# Sequence changes in a minibinder against a STAS/SEC14 domain protein

The target is a STAS/SEC14 domain-containing protein from Micrococcaceae, and the sequence used may represent just one domain of it. The site consists mainly of helical surface and adjoining loops.

Target sequence: MTAAARETGRPVPEFPGESGERQTCEGGIQVWLEAPGVMRVKLPELAEVAGRHAAAAADLVRTLSKGQTFPLLLDLTRVKSVSRQARSVYGHPTVVSAYALLGDGPVDRVLAHYFLGDSPEGLPAKFFESEADALHWLGTVCDEP

Starting binder, 63 residues: SGEEEEEREREPNFMFEPFKKAMRGYPDLSKREKREVLEEFFRSQGASTPEIVRVIEKWDAEQ

The binder's first two helices and their connecting loop cover the target stretch from Gly105 to Tyr114. Target Pro106, Val107, Val110, Leu111 and Tyr114 offer a largely nonpolar surface, accompanied by polar target residues such as Arg84, Arg109, His113 and Glu129.

All structures, and all effects of changes on binding, are computed rather than measured. Each candidate is made from and compared with the parent sequence, the best design at that point. Residues belong to the binder unless assigned to the target.

## 1. p.Met15Phe/p.Tyr26Phe

Met15 in helix 1 lies against target Tyr114. Tyr26 in the loop contacts target Pro106 and Arg109 and hydrogen-bonds to the target's Gly105 backbone and Glu129. The candidate underperforms in silico and is dropped. It cannot be placed reliably on the target. Losing the tyrosine hydroxyl is a plausible cause, although Phe15 may contribute.

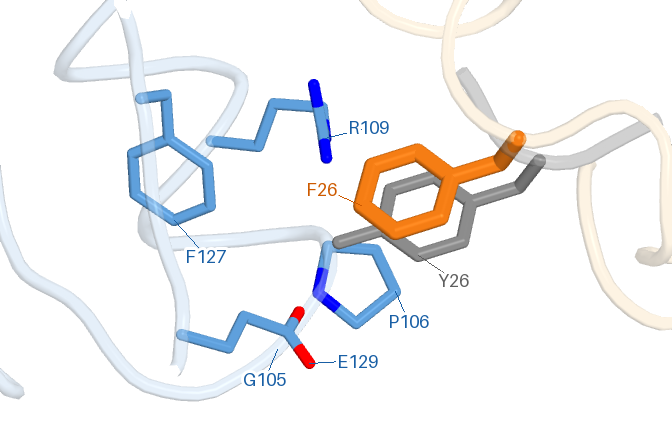
The p.Tyr26Phe change, with the old side chain in gray, the new one in orange, and target residues including Gly105, Arg109 and Glu129 in blue. Throughout, dashed lines are the polar contacts of just the one model drawn; a bond that most other predictions lack is treated as absent in the text.

## 2. p.Phe14Tyr/p.Phe19Leu

In helix 1, Phe14 touches target Arg84 and Tyr114, while Phe19 rests on target Val110. The pair scores below the parent sequence and is discarded. Leu19 keeps its contact and Val37 gains target Val107, but Tyr14 has no lasting partner. Its added hydroxyl may fit poorly, or the smaller leucine may fill space less well.

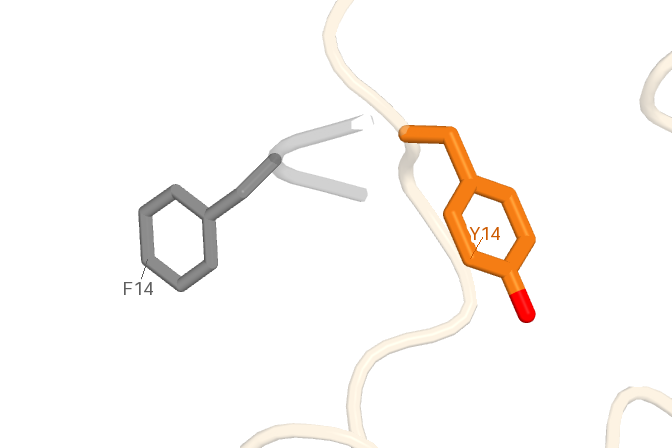
The p.Phe14Tyr change, with the old binder superimposed on the new pose and no target residue near enough to draw.

## 3. p.Phe14Tyr/p.Ala22Lys

Phe14 meets target Arg84 and Tyr114, and Ala22, further along helix 1, sits against target Arg109 and Val110. The combination is computed to be unfavorable and is not kept. No dependable complex emerges. Lysine may crowd the alanine's niche and repel target Arg109, but Tyr14 is also suspect.

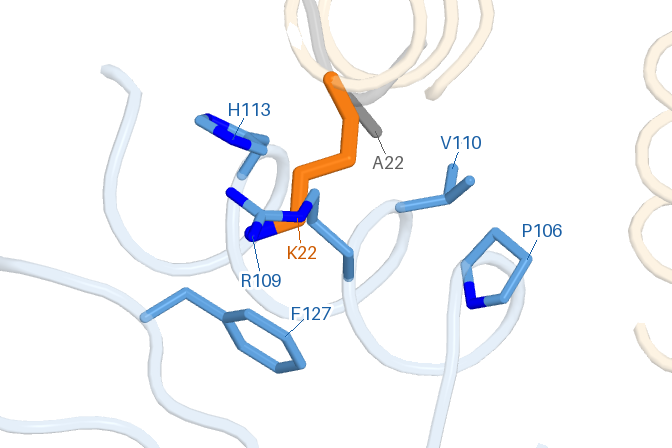
The p.Ala22Lys change, overlaid on the earlier design's pose near target Arg109, Val110 and His113.

## 4. p.Val37His/p.Gln45Ser

In helix 2, Val37 contacts target Pro106, and Gln45 hydrogen-bonds to the backbone of target Lys80. This candidate comes out behind in the prediction and is set aside. Its placement is uncertain. Histidine may be too bulky or polar for the nonpolar patch, and serine too short to reach the target backbone.

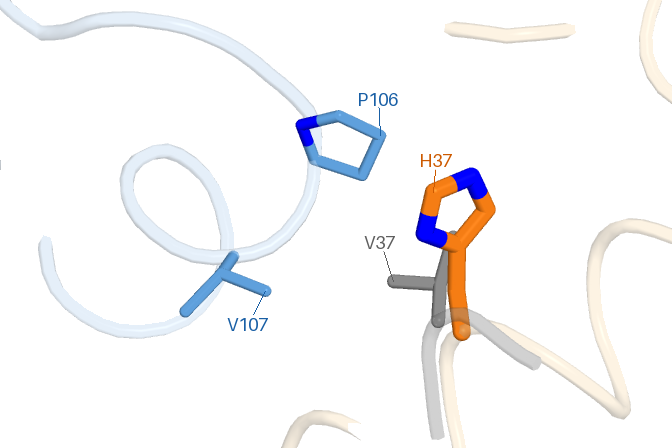
The p.Val37His change beside target Pro106 and Val107.

## 5. p.Lys21Arg/p.Ser44Gly

Lys21 in helix 1 leans on target His113, while Ser44 in helix 2 only grazes target Lys80 and Val107. The candidate outperforms the parent sequence in silico, and both changes are carried forward. Arg21 retains its contact and adds a salt bridge to target Asp118, Gly44 remains peripheral, and Val37 gains target Val107. Arginine's longer reach may explain the gain, though neither change is tested alone.

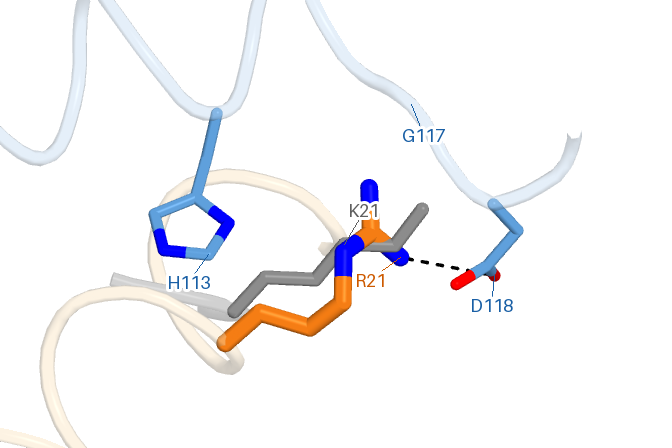
The p.Lys21Arg change with target His113, Gly117 and Asp118.

## 6. p.Ala22Ser/p.Val37Phe

Ala22 now nestles among target Arg109, Val110 and His113, and Val37 meets target Pro106 and Val107. The pair scores far below the parent sequence and is rejected. The model finds no trustworthy arrangement. A hydroxyl at position 22, a large ring at 37, or both may disrupt a close nonpolar fit.

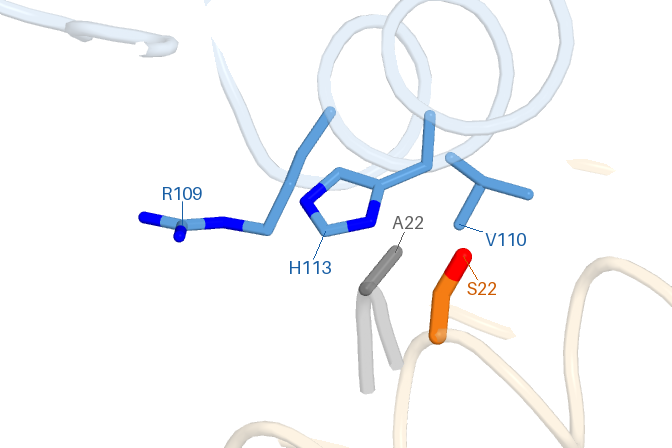
The p.Ala22Ser change with target Arg109, Val110 and His113.

## 7. p.Arg21Lys/p.Arg43Glu

Arg21 touches target His113 and pairs with target Asp118, whereas Arg43 in helix 2 has no persistent target partner. The candidate underperforms in silico, so both arginines stay. Lys21 keeps the histidine contact but lacks the salt bridge, and Glu43 remains off the interface. This fits a preference for arginine at 21, although the charge reversal at 43 could also matter.

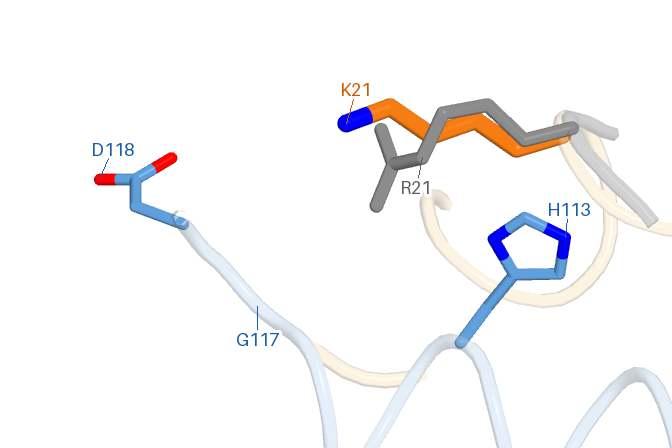
The p.Arg21Lys change with target His113, Gly117 and Asp118.

## 8. p.Pro18Ala

Pro18 lies within helix 1, against target His113 and Tyr114. The candidate comes out far ahead in the prediction and becomes the parent sequence. Ala18 keeps both contacts. Glu11 now meets target Arg84 and Tyr114, hydrogen-bonding to the latter, while Gln45 loses its bond to target Lys80. Proline cannot donate a backbone hydrogen bond, so alanine probably allows a more regular helix that seats better on the target.

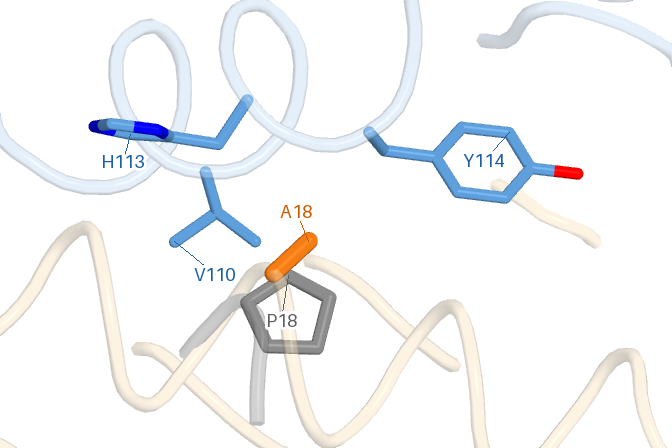
The p.Pro18Ala change with target Val110, His113 and Tyr114.

## 9. p.Met15Phe/p.Ala18Arg

Met15 and Ala18 both contact target Tyr114, and Ala18 also meets target His113. These changes are computed to be unfavorable and are discarded. Phe15 adds target Val110, and Tyr26 and Phe41 also gain contacts. Arg18 hydrogen-bonds to the backbone of target His113 but approaches target Arg87, while Glu11 loses target Arg84 and Tyr114. Repulsion between the arginines and the loss of Glu11's contacts may outweigh the extra packing.

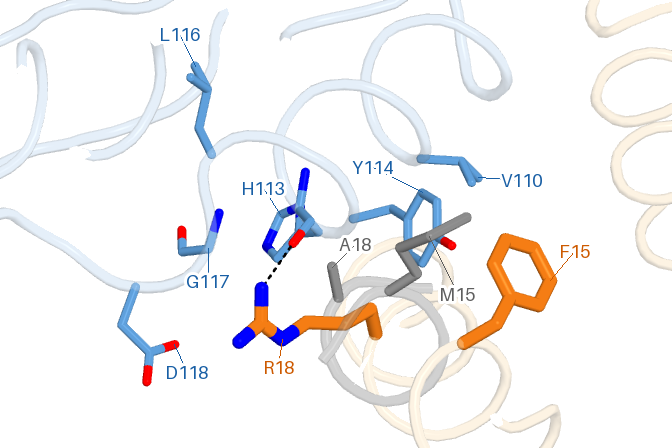
The p.Met15Phe/p.Ala18Arg changes near target Val110, His113 and Tyr114.

## 10. p.Phe41Trp

Phe41 in helix 2 covers target Val110, Leu111 and Tyr114. Tryptophan scores about level with it and is not adopted. Trp41 meets the same residues, while Glu11 gains a salt bridge to target Arg84 and loses its packing against target Tyr114. The patch apparently accepts a larger aromatic ring without rewarding it.

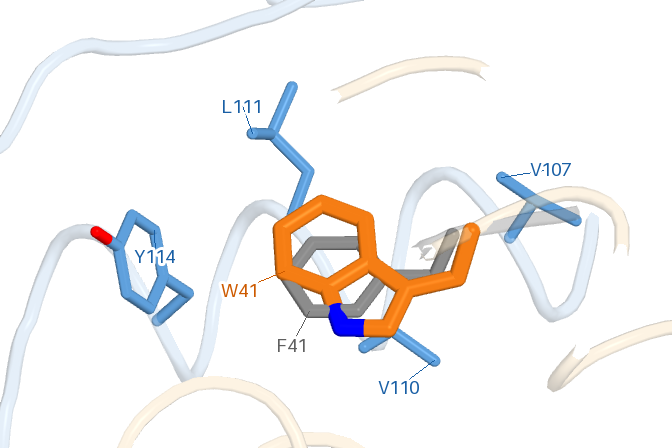
The p.Phe41Trp change with target Val107, Val110, Leu111 and Tyr114.

## 11. p.Glu6Ala/p.Arg24Glu

Neither Glu6 nor Arg24, both in helix 1, consistently touches the target. The prediction is essentially unchanged, and the parent sequence stands. The replacements also stay off the interface, which probably explains the tolerance.

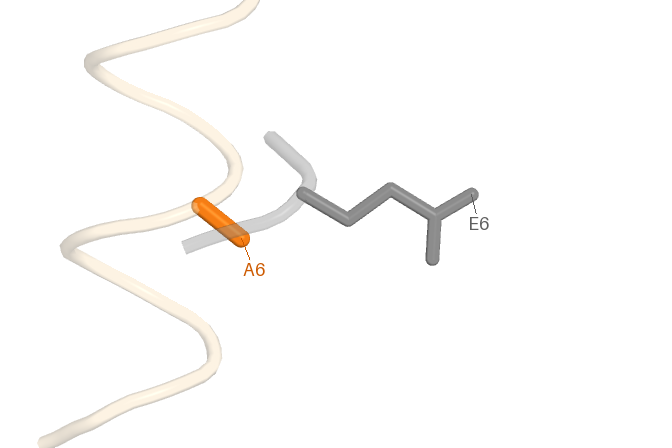
The p.Glu6Ala change, with no target residue close enough to show.

## 12. p.Gln45Gly

Gln45 now rests against target Ser81 and hydrogen-bonds to the backbone of target Val82. The change is computed to be strongly unfavorable, and glutamine is retained. Gly45 merely brushes target Ser81. Removing the side chain likely releases an anchor to this target loop, and glycine may also loosen helix 2.

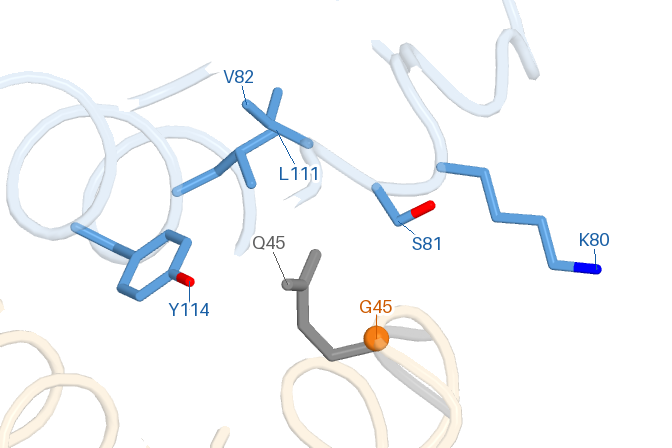
The p.Gln45Gly change near target Lys80, Ser81 and Val82.

## 13. p.Glu11Tyr

Glu11 in helix 1 contacts target Arg84 and Tyr114, with a hydrogen bond to that tyrosine and a salt bridge to target Arg87. The candidate roughly ties in silico and is not carried forward. Tyr11 keeps only the contact with target Arg84. Its ring may compensate for the lost polar bonds, or those bonds may contribute little overall.

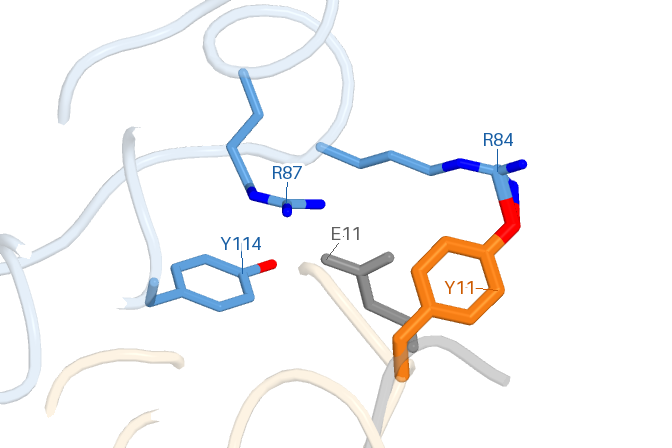
The p.Glu11Tyr change with target Arg84, Arg87 and Tyr114.

## 14. p.Glu5Arg/p.Glu57Arg

Glu5 in helix 1 and Glu57 in helix 3 lack stable target contacts. Reversing both charges is computed to be about neutral, and the glutamates remain. Neither arginine engages the target, suggesting that charge matters little here.

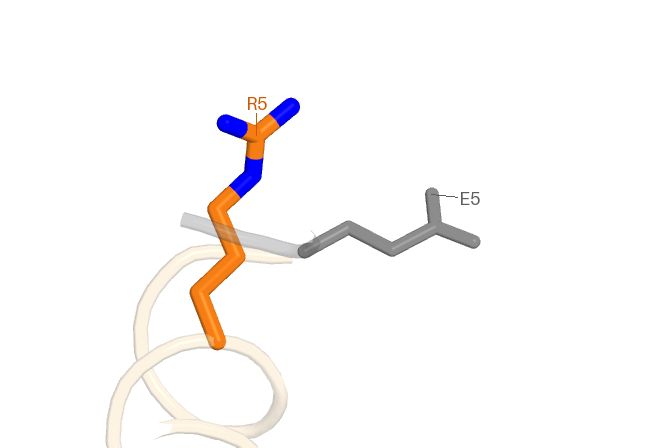
The p.Glu5Arg change, with the old binder overlaid on the new pose and no target residue within drawing range.

## 15. p.Gly25Ala/p.Lys34Arg

Gly25 at the end of helix 1 skims target Arg109, and Lys34 in helix 2 has no regular target partner. The candidate scores above the parent sequence and replaces it. Ala25 now rests against target Arg109, Arg34 stays off the interface, and Arg21 loses its salt bridge to target Asp118. The added methyl group may improve packing and steady the helix, though a contribution from Arg34 cannot be excluded.

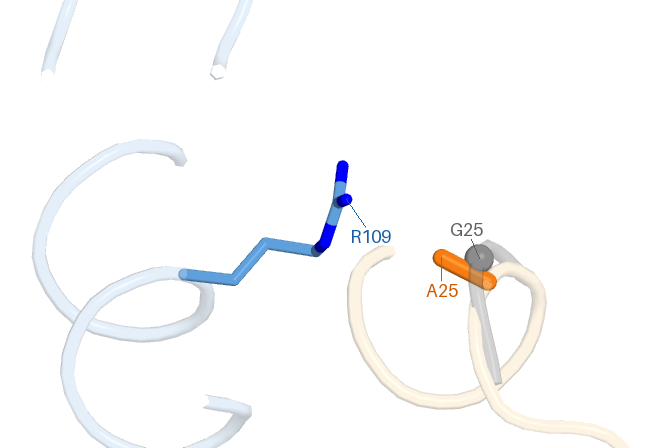
The p.Gly25Ala change beside target Arg109.

## 16. p.Glu7Asp

Glu7 in helix 1 makes only glancing contact with target Arg84. Shortening it leaves the prediction about where it was, so Glu7 is kept. Asp7 lies against that arginine and forms a salt bridge with it, while Glu11 loses its packing against target Tyr114. These effects may cancel.

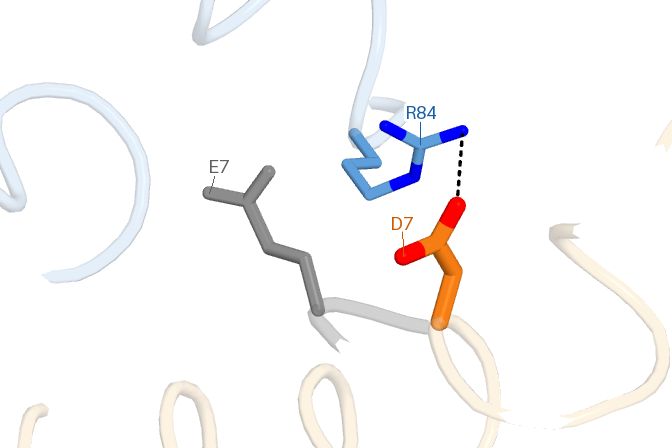
The p.Glu7Asp change beside target Arg84.

## 17. p.Met15Leu/p.Phe19Gln

Met15 contacts target Tyr114, and Phe19 covers target Val110. The pair comes out far behind in the prediction and is dropped. Its position on the target is unresolved. Placing a polar amide against valine is a likely cause, although the branched Leu15 may also fit poorly.

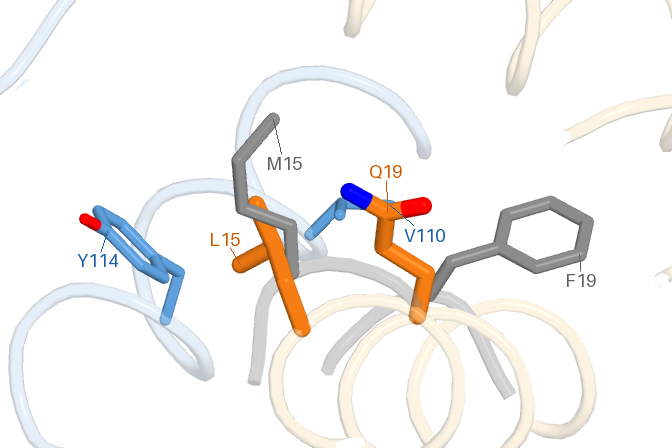
The p.Met15Leu/p.Phe19Gln changes, superimposed on the earlier design's pose with target Val110 and Tyr114.

## 18. p.Glu11Asp/p.Ala18Ile

Glu11 engages target Arg84, Arg87 and Tyr114, while Ala18 sits against target His113 and Tyr114. The candidate underperforms in silico and is not retained. Ile18 keeps alanine's partners, but Asp11 disengages and Arg21 loses target His113. Aspartate may be too short, and the bulkier, β-branched isoleucine may shift helix 1.

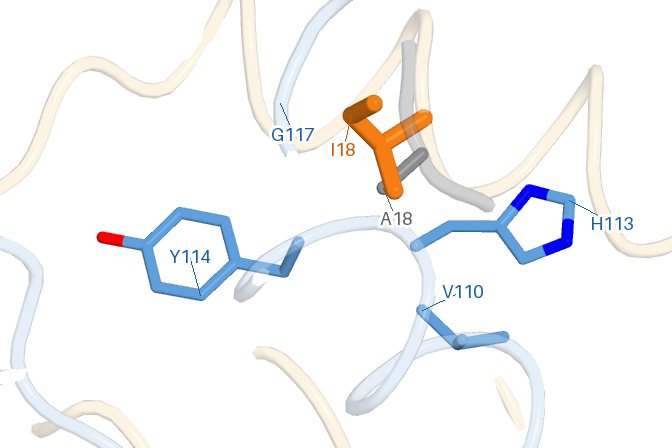
The p.Ala18Ile change near target Val110, His113 and Tyr114.

## Final design and target preferences

The best design is candidate 15, which carries p.Pro18Ala/p.Lys21Arg/p.Gly25Ala/p.Lys34Arg/p.Ser44Gly. It comes out far ahead of the starting binder in the prediction, and its interface is modelled with confidence.

Final sequence: SGEEEEEREREPNFMFEAFKRAMRAYPDLSKRERREVLEEFFRGQGASTPEIVRVIEKWDAEQ

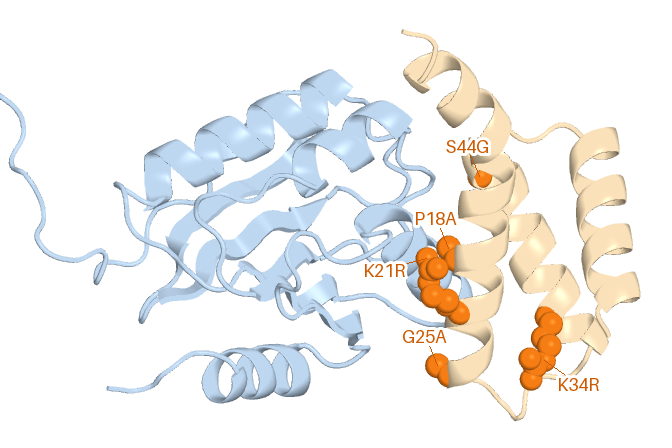
The final complex, with the target in pale blue, the binder in pale orange and side chains that differ from the start as orange spheres.

The predictions favor nonpolar coverage of the target surface from Pro106 to Tyr114, supplied by binder Phe14, Met15, Phe19, Val37 and Phe41, with tryptophan tolerated at 41. Where helix 1 runs close to target Arg109, His113 and Tyr114, they favor small, helix-forming alanines at 18, 22 and 25. Only the advantage of Ala18 over proline is isolated; the evidence for the other two comes from paired changes.

Around this core, the predictions favor polar side chains that reach the target backbone: Gln45 to target Val82 and, less certainly, Tyr26 to target Gly105. Position 11 accepts glutamate or tyrosine, both long enough to meet target Arg84. Arginine appears preferable at 21, beside target His113, although its salt bridge is absent from the final model. Altering charge away from the interface brings no computed gain.

The predictions most clearly argue against proline at 18 and glycine at 45. Paired changes also suggest avoiding bulky residues at 18 and 37, polar or charged ones at 19 and 22, aspartate at 11, tyrosine at 14, and removal of the Tyr26 hydroxyl.